# A nanobody against a bacterial acetyltransferase

A tryptophan on a surface loop marks one side of this binding site, offering a broad, flat ring for a partner to lie against. It belongs to the target, [ribosomal protein bS18]-alanine N-acetyltransferase from a Clostridiales bacterium.

Target sequence: MIIREWKIADNEVIEALERECFKTPWTREMLDGSFTLNNFAGFIADENGSVAGYIGVIYDEWDGEILNVAVRESERKKGYGKALMQTALDFLKEKGKENVFLEVRRGNIVAQNLYFSLGFTKIGERKKYYENTEDAFVLGKKLR

Starting nanobody (VHH): EVQLVESGGGLVQAGGSLRLSCVASGITIKGDLMAWYRQPPGNERDWVATIRFERIRYADSVKGRFTVSRDNAKNTLYLQMNSLEPEDTATYYCWDISDKIWGQGTLVTVSS

Co-folded model of the target and the binder:
């Protein structure tokens, strides 16, 4: 297992993984558009030349936000999710960020447990009036 | 049906002010992580400001001149831009990061 930098050339594979992993996947245009942002960074879990998972972050002067973290369903429970998260946390800490935040679906207990094990705590909720988006927990972790 | 529509851009002289609006339809923006970005001609999209709940952060280049606010009753995010300079010339984009939606952008041109 190697964690490497996410490059724009990976976006074909990542687009397919987004469709596999999420009900509302990022489009190819949004994935490519991330590389036009001056405050985006991403990482890939690489297993012998195959993309097993990815993570993307954005950051401002004070804080980071984890946008998506995903592991191919067939590659889960092999530590890729934890490795990707730790890499992103280390990157944000090296950038001097004070806090990191993420959103996780209320029903995604597996991901929540991983995040809690990494020291995230619930700091709020995002509630929706209709079923066009699921309610989400907002989790935070202090890096400094 | 789900969209963000920016408006309020235009031509303004240096030192002037503009207020940009980002109106959401098909989603509710209350509580969302949202951002303003701007893309100068031929350049990357530069982060301008981020809002999550009541917490607002600004890029150093705009601090003290730009103000973000959110009107939940109108389902609208605002960017008040004061003391505009030619370097602020860009297409300004609203991004609802929580719901993964970009607006189409609104062009701001600041002339000297």

All structures and binding outcomes here are computed predictions, and none is measured. Numbering runs sequentially along each chain, without an antibody scheme, and mutations are always in the binder.

The tryptophan is target W26, which, with target M30, meets the binder's CDR3. Elsewhere the starting interface pairs opposite charges. Binder R52, R55 and R57 in CDR2 face target D63, E65 and E103, while binder D32 and D99 face target R126 and K128. The nanobody's framework rests along target L37, N38 and N39.

## The tip of CDR3 and the arginines of CDR2

Trial 1, I27->L + K100->S, ranks far worse than the start. Binder I27 in CDR1 has no stable contact to lose, but the long chain of K100 lies against target W26 and M30. Serine is probably too short to cover that surface, although the variant cannot be placed reliably enough to confirm this.

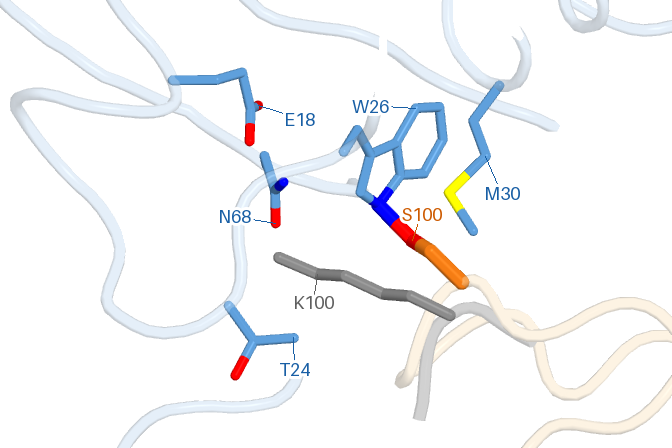
K100->S near target W26 and M30, with the old side chain in gray, the new one in orange and target residues in blue. Here and below, any dashes link polar atoms that lie close in one sampled model; a bond that most other predictions lack is treated as absent in the text.

In trial 2, R52->L + R55->M, predicted binding is much weaker than for the start. Binder R52 gives up salt bridges to target E65 and E103, and R55 its bridge to target D63. Both replacements touch target F101, but this nonpolar contact seems a poor exchange for charge pairing. Framework hydrogen bonds to target N38 also disappear.

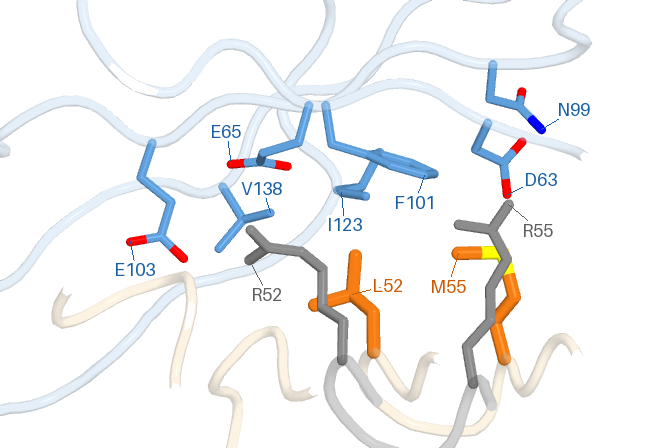
R52->L + R55->M among target D63, E65, F101 and E103.

Trial 3 makes R55->W + K100->R, and predicted affinity is about unchanged. Binder W55 trades the bridge to target D63 for contact with target I123, while binder R57 gains a bridge to target E98. R100 stays against target W26 and swaps contact with target M30 for a hydrogen bond to target N68. Gains and losses may cancel, and the start remains the best design so far.

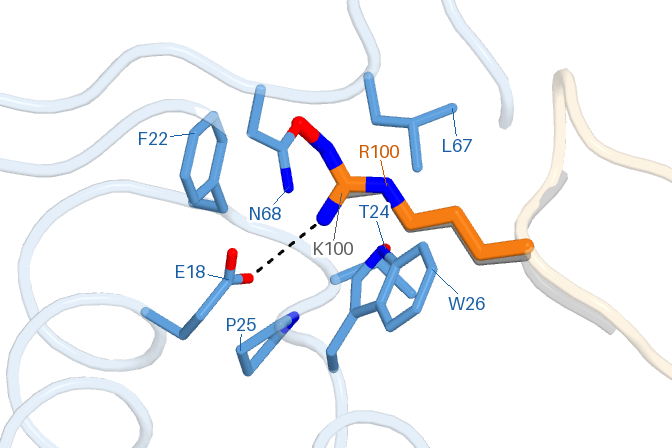
K100->R beside target W26, L67 and N68.

With G31->L + R57->Q + D99->S, trial 4 ranks far worse. Binder G31 in CDR1 only grazes target R126, but R57 pairs with target D63, and D99 with target R126 and K128. Removing charges on both sides is a plausible cause, though the model finds no dependable arrangement for this variant.

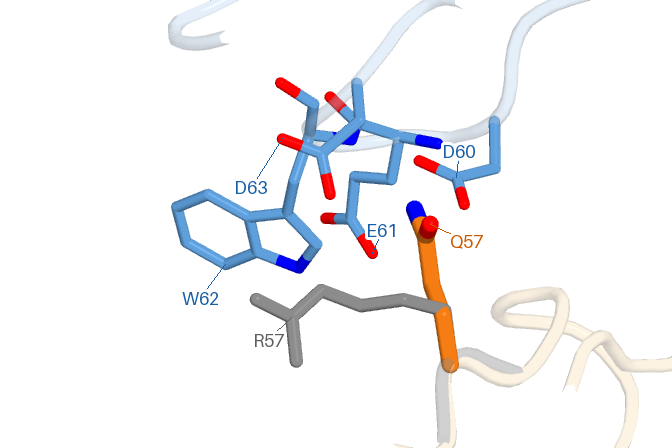
R57->Q, overlaid on the earlier design's pose, with target D60, W62 and D63.

Trial 5, D99->N + K100->Y, is predicted to bind more tightly than the start. Binder N99 loses the salt bridges to target R126 and K128. Y100 keeps the contacts with target W26 and M30 and adds a hydrogen bond to that methionine's backbone. Tyrosine seems suited here because its ring covers nonpolar surface while its hydroxyl can reach a polar partner, but the two mutations are not tested apart. Both are carried forward.

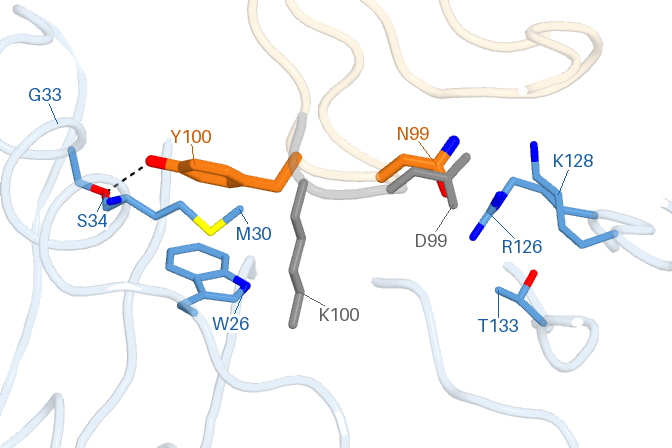
D99->N + K100->Y with target W26, M30, R126 and K128.

## CDR1 and the aromatic side chains

For trial 6, D32->T + Y100->L, the predicted effect is strongly negative against the new best design so far. Threonine cannot make the salt bridges of binder D32 to target R126 and K128, and leucine lacks the ring and hydroxyl of Y100. Either loss could matter, and the variant's placement is uncertain.

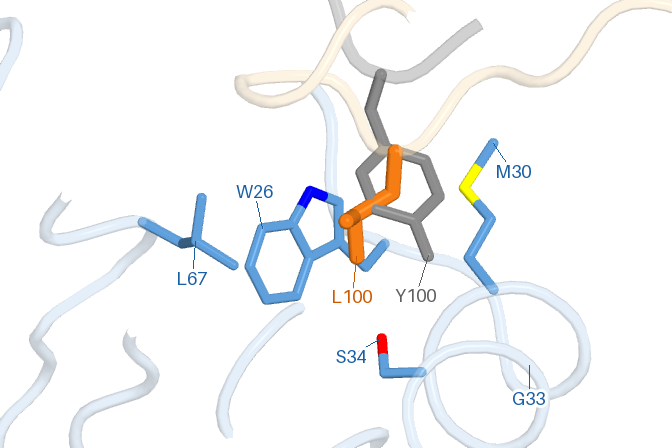
Y100->L near target W26, M30 and S34.

Trial 7 combines F53->L + R55->Y + Y100->E, and predicted affinity is far lower. In CDR2, L53 keeps contact with target V138 but loses target G124, and Y55 finds no lasting partner to replace target D63. Binder E100 hydrogen-bonds to target W26 but leaves target M30. A carboxylate is costly to strip of water, so it may suit this largely nonpolar patch poorly.

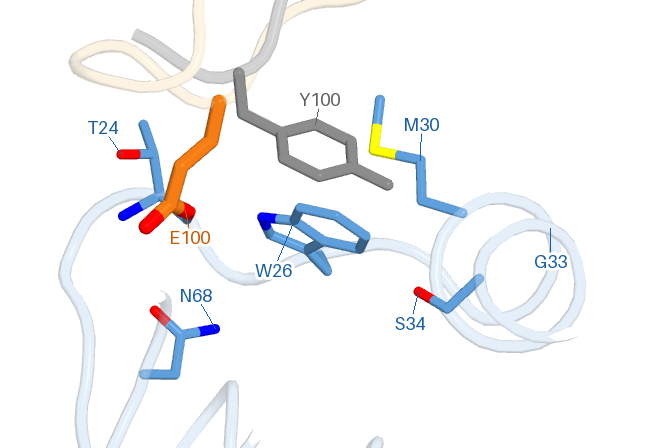
Y100->E alongside target W26, M30 and N68.

L33->F + F53->M, in trial 8, ranks far worse. Beforehand, binder L33 rests against target E65, and F53 against target G124 and V138. A ring at position 33 may crowd the interface, and flexible methionine may fit the strand surface less well than phenylalanine. Without a trustworthy pose, both ideas remain guesses.

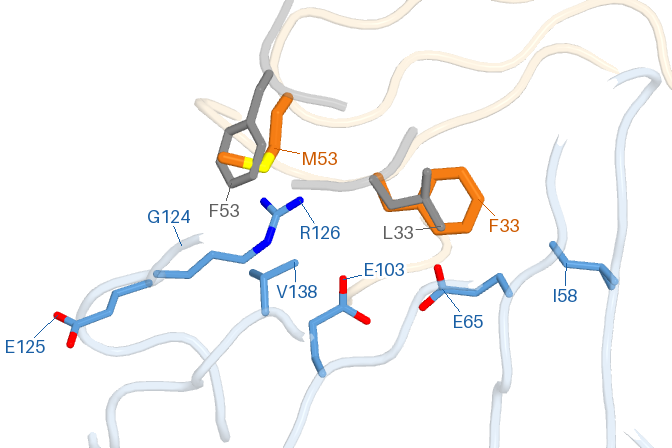
L33->F + F53->M with target E65, G124 and V138.

Trial 9 introduces G31->D + R55->W, and predicted binding is stronger. Binder D31 now lies against target R126, a favorable neighbor for an acid, although no salt bridge is modelled. As in trial 3, W55 leaves target D63 for target I123, and binder R57 gains target E98. Binder R52 loses its bridge to target E103 and meets target F101. The neutral result of trial 3 hints that D31 contributes, but the accompanying residues differ. Both mutations join the best design so far.

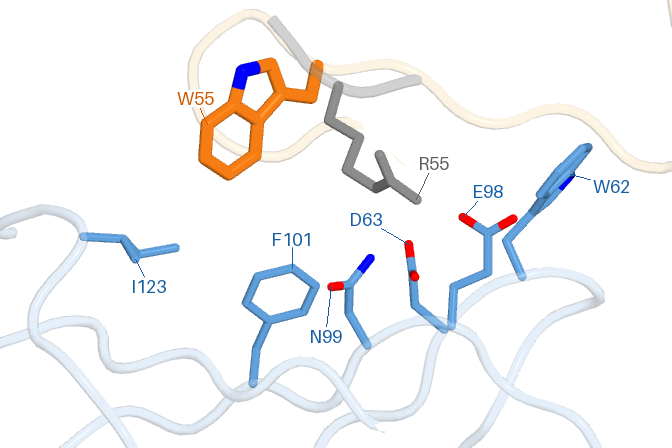
R55->W among target D63, E98, F101 and I123.

## CDR2 along target W62

In trial 10, R57->Y + A59->H is predicted to bind much more weakly. Binder R57 lies against target W62 and bridges target D63 and E98, whereas A59 only skims target E61. Tyrosine cannot supply that positive charge, and histidine adds bulk. These are possible causes only, since no reliable complex emerges.

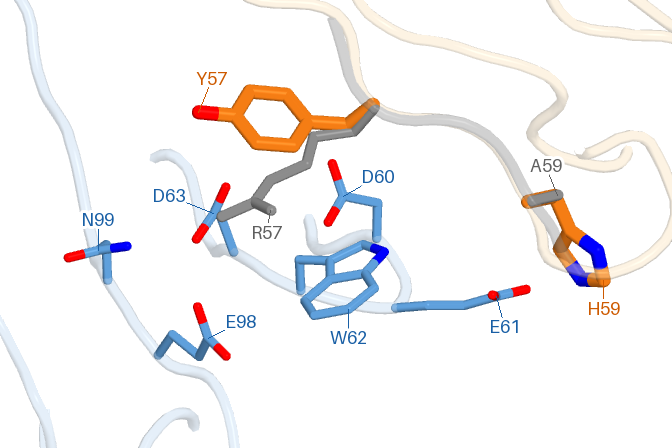
R57->Y + A59->H, overlaid on the earlier design's pose, near target E61, W62, D63 and E98.

Trial 11, R52->I + R57->W + Y100->S, has a large negative predicted effect. It removes the arginines paired with target D63, E65 and E98, along with the tyrosine, which by now also hydrogen-bonds to target S34. The variant has no well-defined position, and the loss cannot be divided among the mutations.

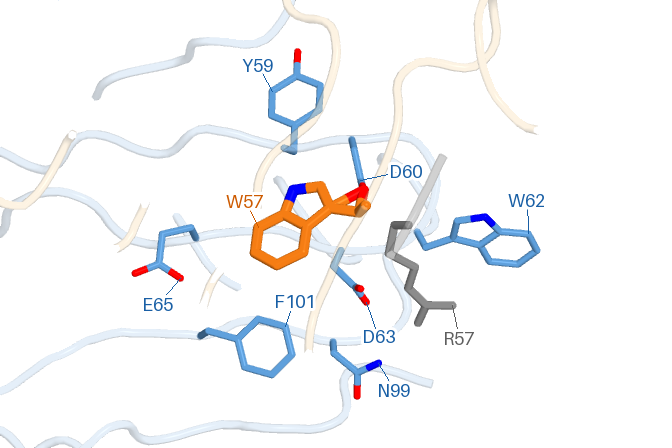
R57->W beside target D60, W62 and D63.

Predicted affinity is much lower for trial 12, R57->Q + Y58->N. Binder Q57 still lies against target W62 but forms no salt bridge to target D63 or E98, while binder position 58 makes only glancing contact before and after. This suggests that packing at position 57 is not enough without charge. More distant links also go, including binder D32 to target K128 and binder Y100 to target S34.

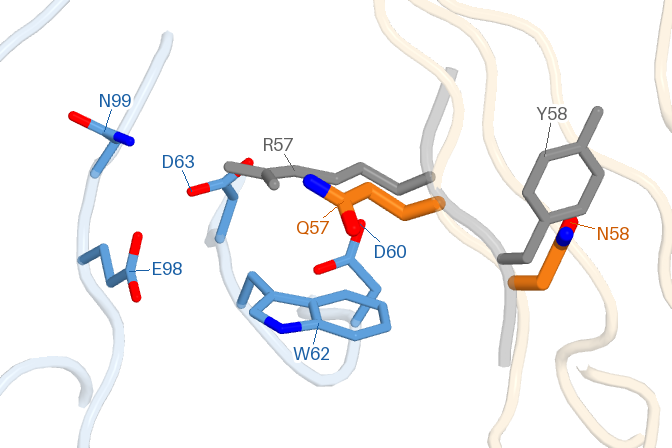
R57->Q + Y58->N with target W62, D63 and E98.

## The end of CDR1 and the length of CDR2

Trial 13 makes D32->N + L33->A + I56->P and ranks better. Binder N32 replaces the salt bridges to target R126 and K128 with a hydrogen bond and close contact to that arginine. The smaller A33 withdraws from target E65, which binder I97 now touches. P56, like the isoleucine before it, has no steady partner, but it may stiffen CDR2, where Y58 gains a backbone hydrogen bond to target W62. Some framework packing is lost, so the contacts do not single out a cause. All three mutations are kept.

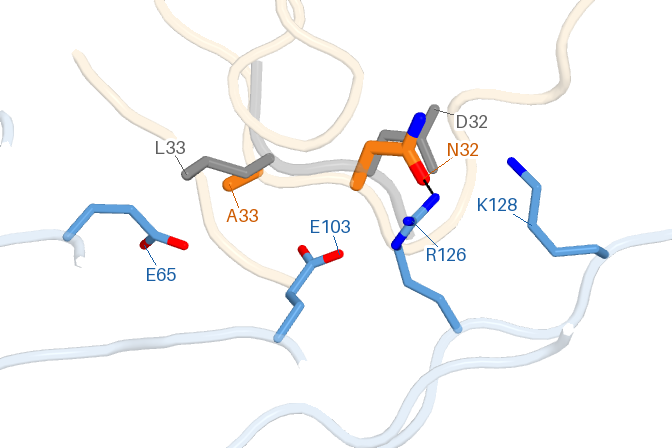
D32->N + L33->A facing target E65, E103, R126 and K128.

With T50->D + A59->Y, trial 14 is predicted to bind far more weakly than the best design so far. Binder T50 and A59 sit at the fringe of target D60 and E61, respectively. A new acid may be repelled there, and tyrosine may be too large, but the model cannot place this variant with confidence.

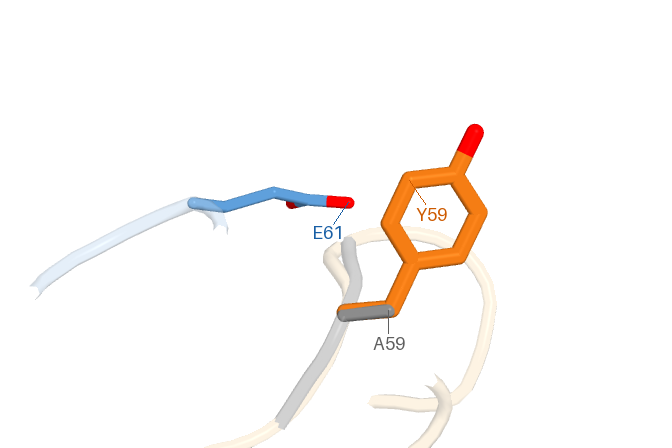
A59->Y, overlaid on the earlier design's pose, next to target E61.

Trial 15, F53->I + Y58->E, ranks much worse. Binder I53 retains target V138 but exchanges target G124 for I123. A flat ring may lie over glycine better than a branched chain can, as trial 7 also suggests. Binder E58 preserves the backbone hydrogen bond to target W62, yet brings negative charge toward an acidic loop.

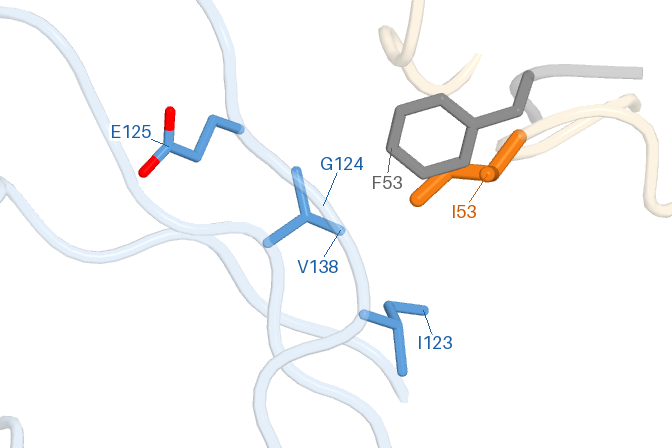
F53->I against target I123, G124 and V138.

## CDR3 between target W26 and K128

In trial 16, N99->Y + Y100->I, predicted binding is weaker. Binder Y99 gains a hydrogen bond to target K128, where the asparagine had only slight contacts. I100 touches target W26, M30 and L67 but loses the hydrogen bonds to target M30 and S34. The retained packing and new bond may explain why this drop is smaller than the others. Neither mutation is kept.

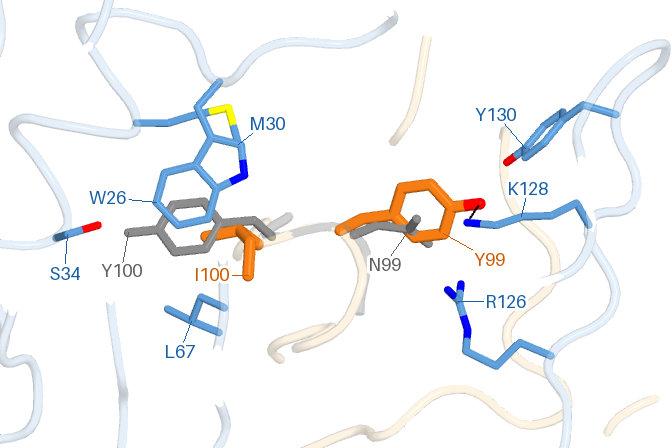
N99->Y + Y100->I with target W26, M30, S34 and K128.

## The whole interface

The best design overall comes from trial 13 and ranks far better than the start. It carries G31->D + D32->N + L33->A + R55->W + I56->P + D99->N + K100->Y.

Final sequence: EVQLVESGGGLVQAGGSLRLSCVASGITIKDNAMAWYRQPPGNERDWVATIRFEWPRYADSVKGRFTVSRDNAKNTLYLQMNSLEPEDTATYYCWDISNYIWGQGTLVTVSS

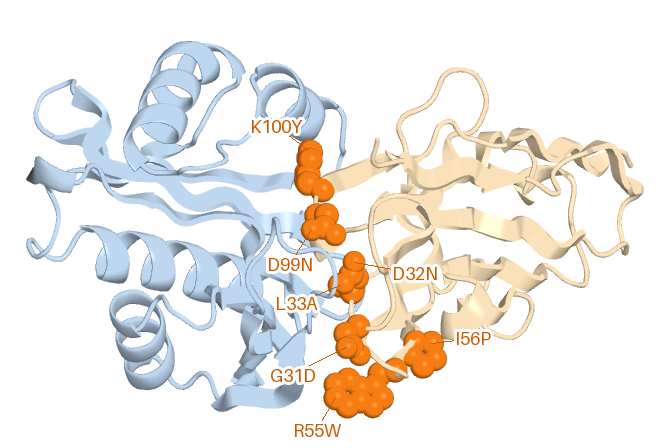
The final complex, with the target in pale blue, the binder in pale orange and side chains that differ from the start as orange spheres.

Every trial changes several residues, so preferences at single positions are inferences. The predictions favor tyrosine at binder position 100, covering target W26 and M30 while hydrogen-bonding to the helix at target M30 and S34. They favor arginines at binder positions 52 and 57, the first paired with target E65 and the second with target D63 and E98, and phenylalanine at position 53 over target G124 and V138. Framework residues Y37, R45, D46 and W47 provide further contacts that these trials do not test.

Around target R126, the predictions favor compact polar side chains such as binder D31 and N32, with a small residue at position 33. The starting salt bridges from binder positions 32, 55 and 99 appear replaceable, so a charge pair in a model is not necessarily essential. The changes to avoid, by these predictions, are removing the positive charge at binder position 52 or 57, placing a short, aliphatic or acidic residue at 100, giving up the ring at 53, enlarging 59, and adding acids at 50 or 58 beside the target's acidic loop.